# Mutations in a nanobody designed against an HTH araC/xylS-type domain-containing protein

The target was an HTH araC/xylS-type domain-containing protein from Oscillospiraceae.

Target sequence: MFRKKRGINLSYPMQGFVCFSCLTYDAQPKTVKNKINKLCDEIGGEFRDALFEFVTTEKTVTEISLKHYVSETKLYNMRKKFYESWRM

Starting nanobody, numbered sequentially: QVQLVESGGGLVQPGGSLRLSCVDSRSTLSRYYPNWYRQAPGKERELVAALSRSGEAFYADSVKGRFTISRDNAKNTVYLQMRDLKPEDTAVYYCNLFDSRTRRLAPWGQGTQVTVSS

Computed backbone of the complex, before any changes:
Amino acid sequence: MFRKKRGINLSYPMQGFVCFSCLTYDAQPKTVKNKINKLCDEIGGEFRDALFEFVTTEKTVTEISLKHYVSETKLYNMRKKFYESWRM
Amino acid sequence: QVQLVESGGGLVQPGGSLRLSCVDSRSTLSRYYPNWYRQAPGKERELVAALSRSGEAFYADSVKGRFTISRDNAKNTVYLQMRDLKPEDTAVYYCNLFDSRTRRLAPWGQGTQVTVSS
């Protein structure tokens, strides 16, 4: 959960901040909730629900992949873009 | 049931320092992910710092390099050391404890006021 995600162009401390912000989605203010949803929509397209669940829960990539019928590679690529887009 | 009490706030000049404390004598701190939020007048409550169970700290960009979150499990206390304080840091500061298993934060405490003005 708070482990460094290799291949992401974002510092490990900032990866942790993004991770915690998403894991605490229900308690976040509307502006942060809107940001998370907007990023999921823009990056995930038809797979936005898979990306949303991947970043807001501690479920494994395999569990998300099987549930949403999305490859593990695609899930990792979407999450990479999600994290790299957080400041944008 | 978790009951959080924040303390250590006050009035400080720009460039000053404060150490905030947060205690809950009724829970085991090591179970949770400690975090600090702040809320300025007319603004939403925002996350400023979080601490992993393994002790790694994460910060909002606005406070990175100036604030340090820490904990003392023996005293069930979470700290926020604030240095180089700026007028934009003026807010009520709230600690919380996140339980990743239930995905819930504890009920919010009263918070502690930090005012940075010349």
């Amino acid at each position: 959960m708070f482990r460094k995600k290799r291949g992401i162009n974002l510092s490990y401390p900032m990866q942790g901040f993004v991770c915690f912000s998403c894991l605490t989605y229900d308690a976040q203010p509307k502006t942060v909730k809107n940001k998370i949803n907007k990023l999921c929509d823009e990056i995930g397209g038809e797979f936005r629900d898979a990306l949303f669940e991947f970043v807001t829960t501690e479920k494994t990539v395999t569990e998300i992949s099987l549930k949403h019928y999305v490859s593990e590679t695609k899930l990792y690529n979407m999450r990479k873009k999600f994290y790299e887009s957080w400041r944008m | 049931q978790v009951q959080l009490v924040e303390s250590g706030g006050g009035l400080v000049q720009p460039g000053g320092s404060l150490r905030l404390s947060c205690v809950d004598s009724r829970s085991t701190l090591s179970r949770y992910y400690p975090n600090w939020y702040r809320q300025a007048p007319g603004k939403e409550r925002e996350l400023v710092a979080a601490l992993s169970r393994s002790g790694e700290a994460f910060y909002a960009d606005s406070v990175k390099g100036r604030f340090t979150i820490s904990r003392d499990n023996a005293k069930n206390t979470v700290y926020l050391q604030m240095r180089d304080l700026k007028p934009e840091d003026t807010a009520v500061y709230y600690c919380n404890l996140f339980d990743s298993r239930t995905r819930r934060l504890a009920p919010w405490g009263q918070g502690t006021q930090v005012t940075v003005s010349s």

All structures and binding outcomes here were computed predictions, and none was measured experimentally.

## Tyr33Arg and Ser100Tyr

Tyr33Arg with Ser100Tyr was predicted to bind worse than the parent, here the starting design. Tyr33 in CDR1 had packed against target Phe2 and Phe20, and Ser100 in CDR3 had hydrogen-bonded to target Glu58. The variant could not be placed reliably, so neither mutation could be singled out. Both were dropped.

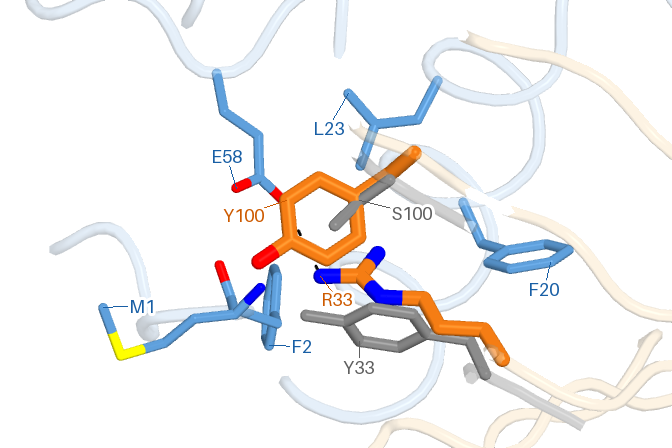
Tyr33Arg and Ser100Tyr near target Phe2, Phe20 and Glu58, with old side chains gray, new ones orange and target residues blue. Dashes in these pictures mark polar contacts in a single prediction; some don't hold up in repeat predictions, and the text doesn't count them.

## Phe58Tyr and Arg103Tyr

The binding outlook for Phe58Tyr with Arg103Tyr was likely neutral. In CDR2, Tyr58 retained phenylalanine's contacts with target Phe2, Pro13, Gly16 and Phe17, but both it and binder Glu56 lost target Tyr12. In CDR3, Tyr103 replaced arginine's hydrogen bond to the target Thr56 backbone with one to the Glu58 backbone, and lay against Thr57. Gains and losses may have balanced. The parent was retained.

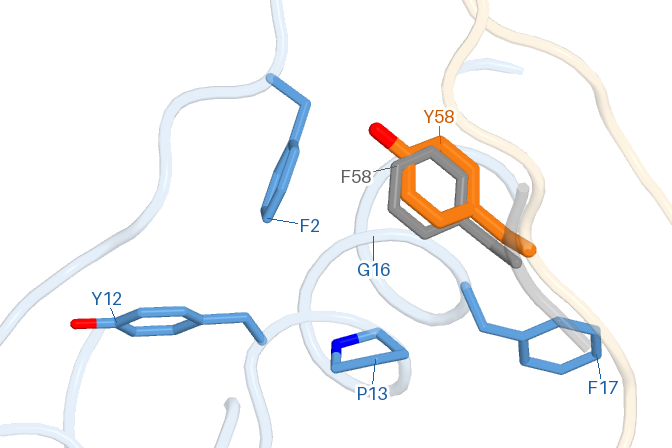
Phe58Tyr with target Phe2, Tyr12, Pro13, Gly16 and Phe17.

## Phe98Trp

With Phe98Trp in CDR3, the target was predicted to be engaged better than by the parent. Tryptophan met the same helical target residues, Phe20, Leu23 and Thr24, and its larger ring probably covered this mostly nonpolar surface more fully. Binder Arg103 also gained a hydrogen bond to the target Leu23 backbone. This variant became the parent.

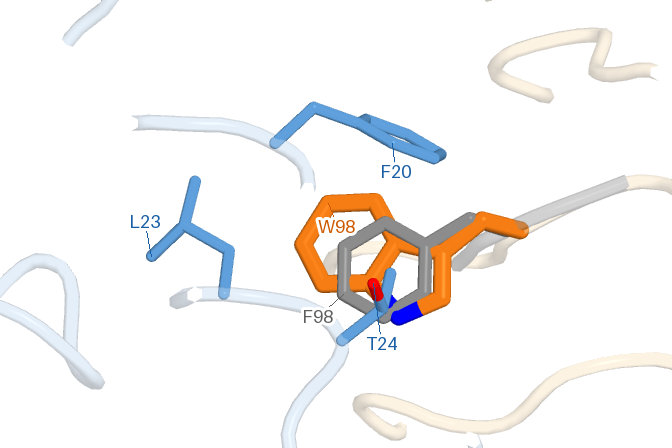
Phe98Trp with target Phe20, Leu23 and Thr24.

## Leu51Gly

Leu51Gly presumably left predicted binding on par with the parent. Neither residue at this CDR2 position made persistent contact with the target, consistent with a dispensable side chain. The mutation was not adopted.

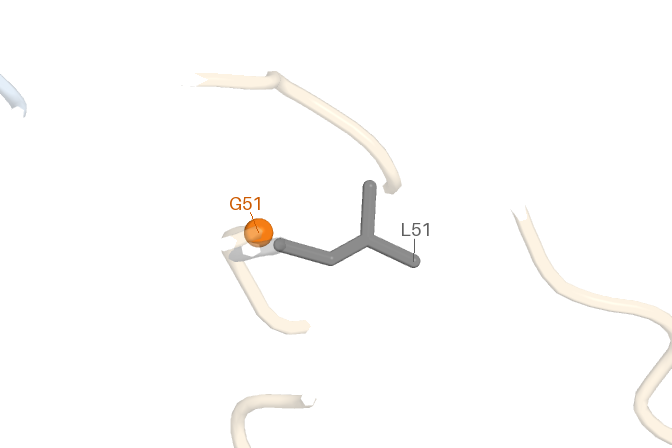
Leu51Gly, with no target residue close enough to be drawn.

## Trp98Gln and Arg103Gly

The predicted outlook for Trp98Gln with Arg103Gly was strongly negative, and no reliable complex emerged. The pair removed both the ring covering target Phe20, Leu23 and Thr24 and the side chain bonded to the target backbone at Leu23 and Thr56. Either loss could have been responsible, and both mutations were discarded.

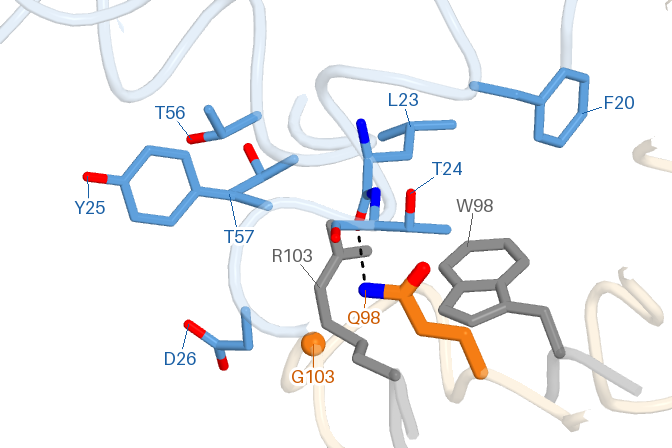
Trp98Gln and Arg103Gly near target Phe20, Leu23, Thr24 and Thr56.

## Trp98Phe and Leu105Phe

With Trp98Phe and Leu105Phe, modelled engagement was worse than the parent's. Phe98 kept tryptophan's partners, while Phe105 in CDR3 added target Thr24 to leucine's contact with Ala27. Binder Tyr37 and Ser52 gained contacts with target Gln28 and Phe2, respectively, and binder Glu44 lost a bond to the target Thr31 backbone. Reversing Phe98Trp could itself explain the decline, leaving the effect of Leu105Phe uncertain. Neither was kept.

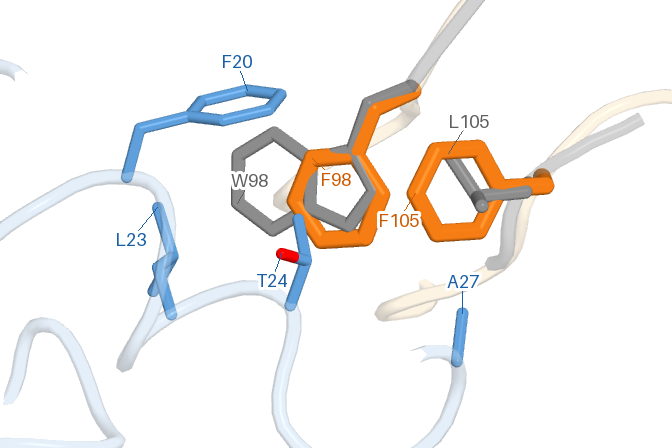
Trp98Phe and Leu105Phe with target Phe20, Leu23, Thr24 and Ala27.

## Arg31Thr and Ala57Gly

Arg31Thr with Ala57Gly made the nanobody superior to the parent in predicted binding. Position 31 in CDR1 had no lasting target contact before or after. In CDR2, Gly57 just grazed target Pro13, whereas alanine had lacked a steady partner. Framework Tyr37 gained a hydrogen bond to target Gln28. These small changes did not clearly explain the gain or assign it to either mutation. Both were carried forward.

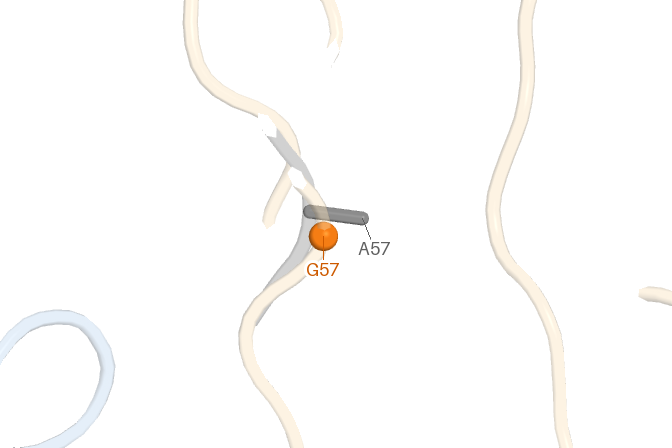
Ala57Gly, with no target residue near enough to show.

## Tyr33Leu

The binding outlook for Tyr33Leu was likely negative. In this parent, Tyr33 lay against target Met1 and Phe2, but leucine reached only Met1. The bond from binder Tyr37 to target Gln28 also disappeared. A shorter aliphatic side chain apparently could not replace the ring beside Phe2, so tyrosine stayed.

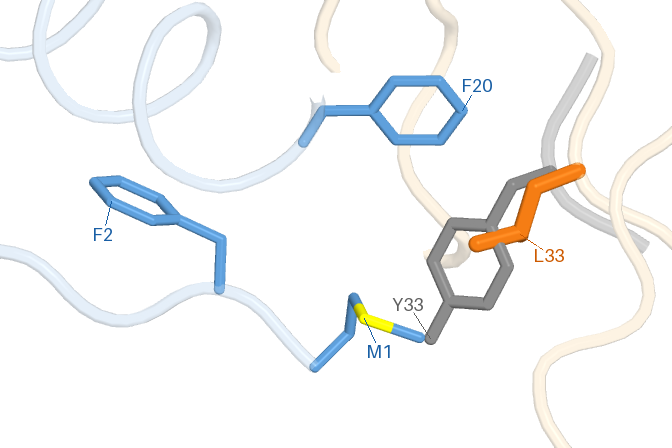
Tyr33Leu near target Met1, Phe2 and Phe20.

## Ser52Met and Phe58Gln

With Ser52Met and Phe58Gln in CDR2, predicted engagement was far worse than the parent's, and the binding orientation was uncertain. Ser52 had touched target Phe2, while Phe58 had spanned Phe2, Tyr12, Pro13, Gly16 and Phe17. Polar glutamine plausibly suited that hydrophobic patch poorly, although methionine's contribution was not separated. The pair was dropped.

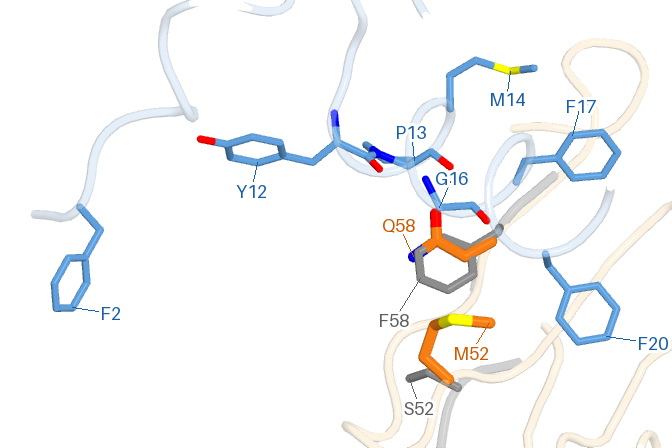
Ser52Met and Phe58Gln near target Phe2, Tyr12, Pro13, Gly16 and Phe17.

## Ser52Ile

Ser52Ile was expected to bind about as well as the parent. Isoleucine rested against target Phe2 as serine had, while binder Glu56 lost its hydrogen bond to target Tyr12. The added nonpolar bulk brought no evident net benefit, and serine was retained.

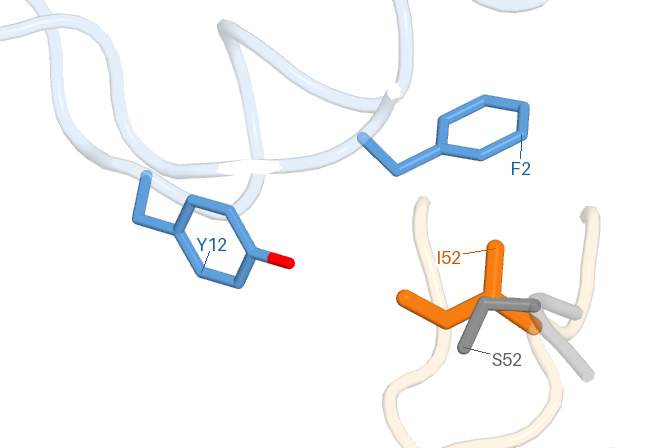
Ser52Ile with target Phe2 and Tyr12.

## Leu51Gly and Phe58Trp

The binding outlook for Leu51Gly with Phe58Trp was likely positive. Gly51 again had no steady partner. Trp58 kept target Phe2, Pro13, Gly16 and Phe17 and reached Phe20, while binder Trp98 gained contact with target Phe2. Both Trp58 and binder Glu56 lost target Tyr12. Because Leu51Gly alone had been neutral in an earlier parent, the larger ring was the probable cause, perhaps fitting well over the helix where target Gly16 lacks a side chain. Both mutations entered the parent.

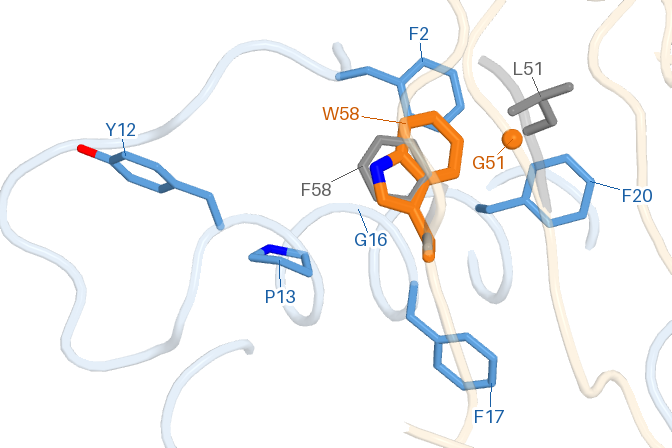
Phe58Trp and Leu51Gly, with target Phe2, Tyr12, Pro13, Gly16, Phe17 and Phe20.

## Arg103Ser

With Arg103Ser, the target was predicted to be engaged far worse than by the parent. Arginine had hydrogen-bonded to the target backbone at Leu23 and Thr56, whereas serine held no stable contact, probably because it was too short. Arginine was kept.

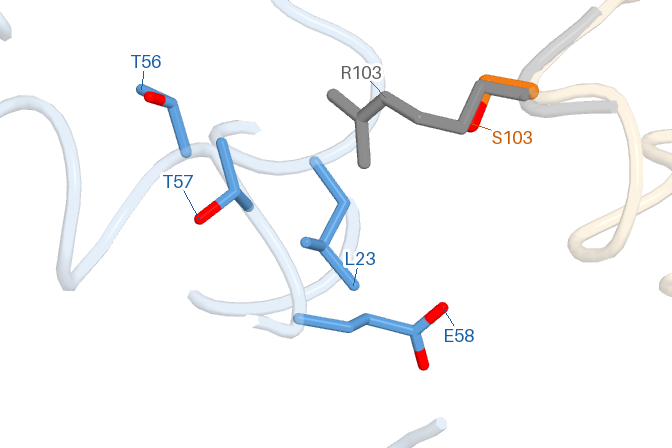
Arg103Ser near target Leu23, Thr56, Thr57 and Glu58.

## Trp58Leu

Trp58Leu left predicted binding far inferior to the parent's, with no dependable placement on the target. Leucine is hydrophobic but presumably lacked the broad, flat face that had covered target Phe2, Pro13, Gly16, Phe17 and Phe20. It was not adopted.

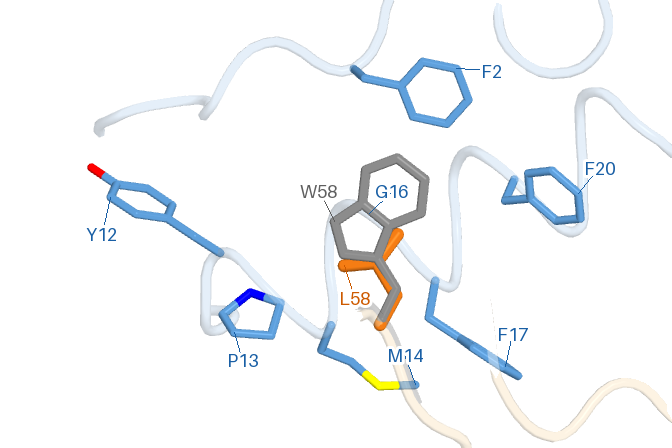
Trp58Leu, laid onto the earlier design's pose, near target Phe2, Pro13, Gly16, Phe17 and Phe20.

## Arg103Phe

The computed outlook for Arg103Phe was strongly negative, and the complex could not be modelled with confidence. Phenylalanine's side chain could not replace arginine's hydrogen bonds to the target Leu23 and Thr56 backbone. Tyrosine, tolerated alongside Phe58Tyr in the starting design, had formed a backbone bond of its own, suggesting that the position needed both reach and a polar tip. The parent was unchanged.

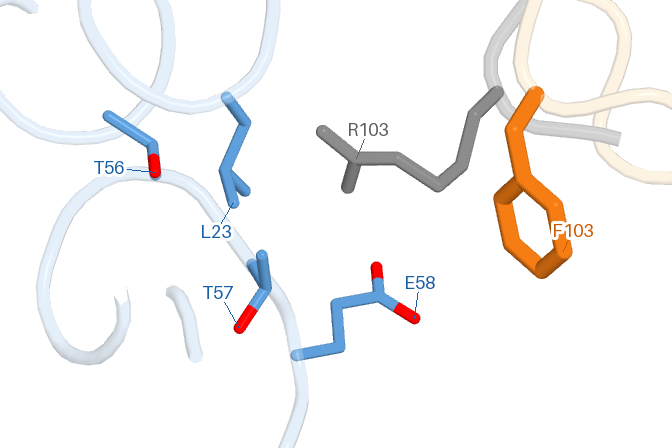
Arg103Phe, overlaid on the earlier design's pose, near target Leu23, Thr56, Thr57 and Glu58.

## Trp58Glu

With Trp58Glu, modelled engagement was far worse than the parent's, and no convincing binding mode was found. Replacing the ring with a carboxylate would put a charge against target Phe2, Pro13, Gly16, Phe17 and Phe20, probably at a high cost in lost hydration. Tryptophan stayed.

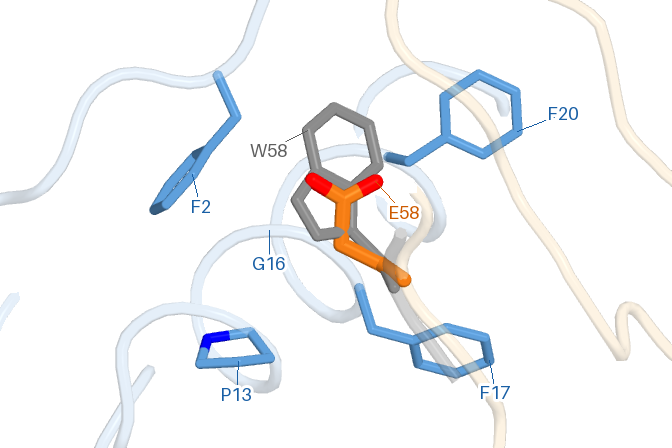
Trp58Glu near target Phe2, Pro13, Gly16, Phe17 and Phe20.

## Trp98Tyr

Trp98Tyr presumably made predicted binding inferior to the parent's. Tyrosine kept target Phe20 and Thr24 but lost Phe2 and Leu23, although binder Arg103 gained contact with target Thr57. As with phenylalanine, the smaller ring seemed to cover the surface less well. The mutation was discarded.

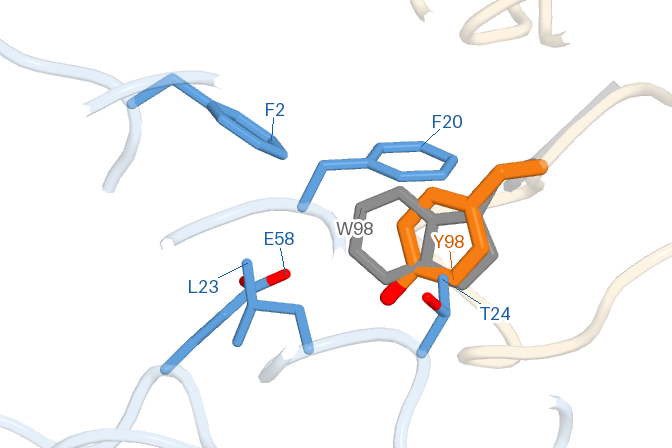
Trp98Tyr near target Phe2, Phe20, Leu23 and Thr24.

## The resulting design and the target's preferences

The best design carried Arg31Thr, Leu51Gly, Ala57Gly, Phe58Trp and Phe98Trp. It was predicted to bind far better than the starting nanobody, through a confidently modelled interface.

Final sequence: QVQLVESGGGLVQPGGSLRLSCVDSRSTLSTYYPNWYRQAPGKERELVAAGSRSGEGWYADSVKGRFTISRDNAKNTVYLQMRDLKPEDTAVYYCNLWDSRTRRLAPWGQGTQVTVSS

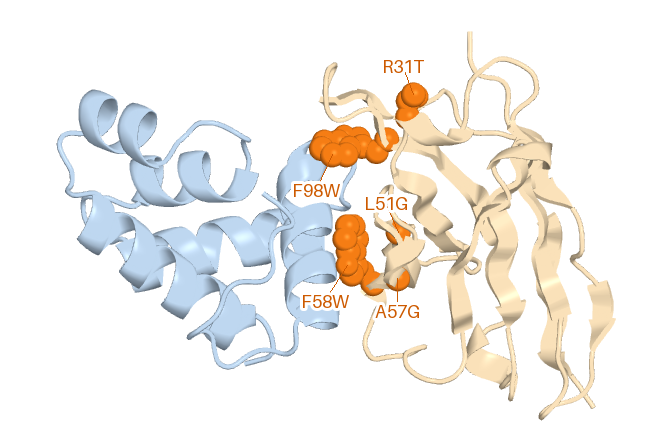
The final complex, with the target pale blue, the binder pale orange and side chains differing from the start as orange spheres.

Framework residues completed the interface but were never varied. Binder Leu47 lay against target Phe17 and Phe20, Tyr37 and Glu44 hydrogen-bonded within target Gln28 to Thr31, and Asp61 formed a salt bridge with target Arg87.

The predictions favored large aromatic side chains over the target's hydrophobic patch around Phe2, Phe17 and Phe20. Tryptophan was preferred at binder positions 58 and 98, and tyrosine outperformed leucine at 33. Binder position 103 favored a long side chain able to hydrogen-bond to the target backbone, such as arginine. Binder positions 51 and 52 tolerated glycine and isoleucine, respectively, and contact with target Tyr12 appeared dispensable. The predictions argued against non-aromatic residues at 58, smaller rings at 98, and short or purely nonpolar side chains at 103.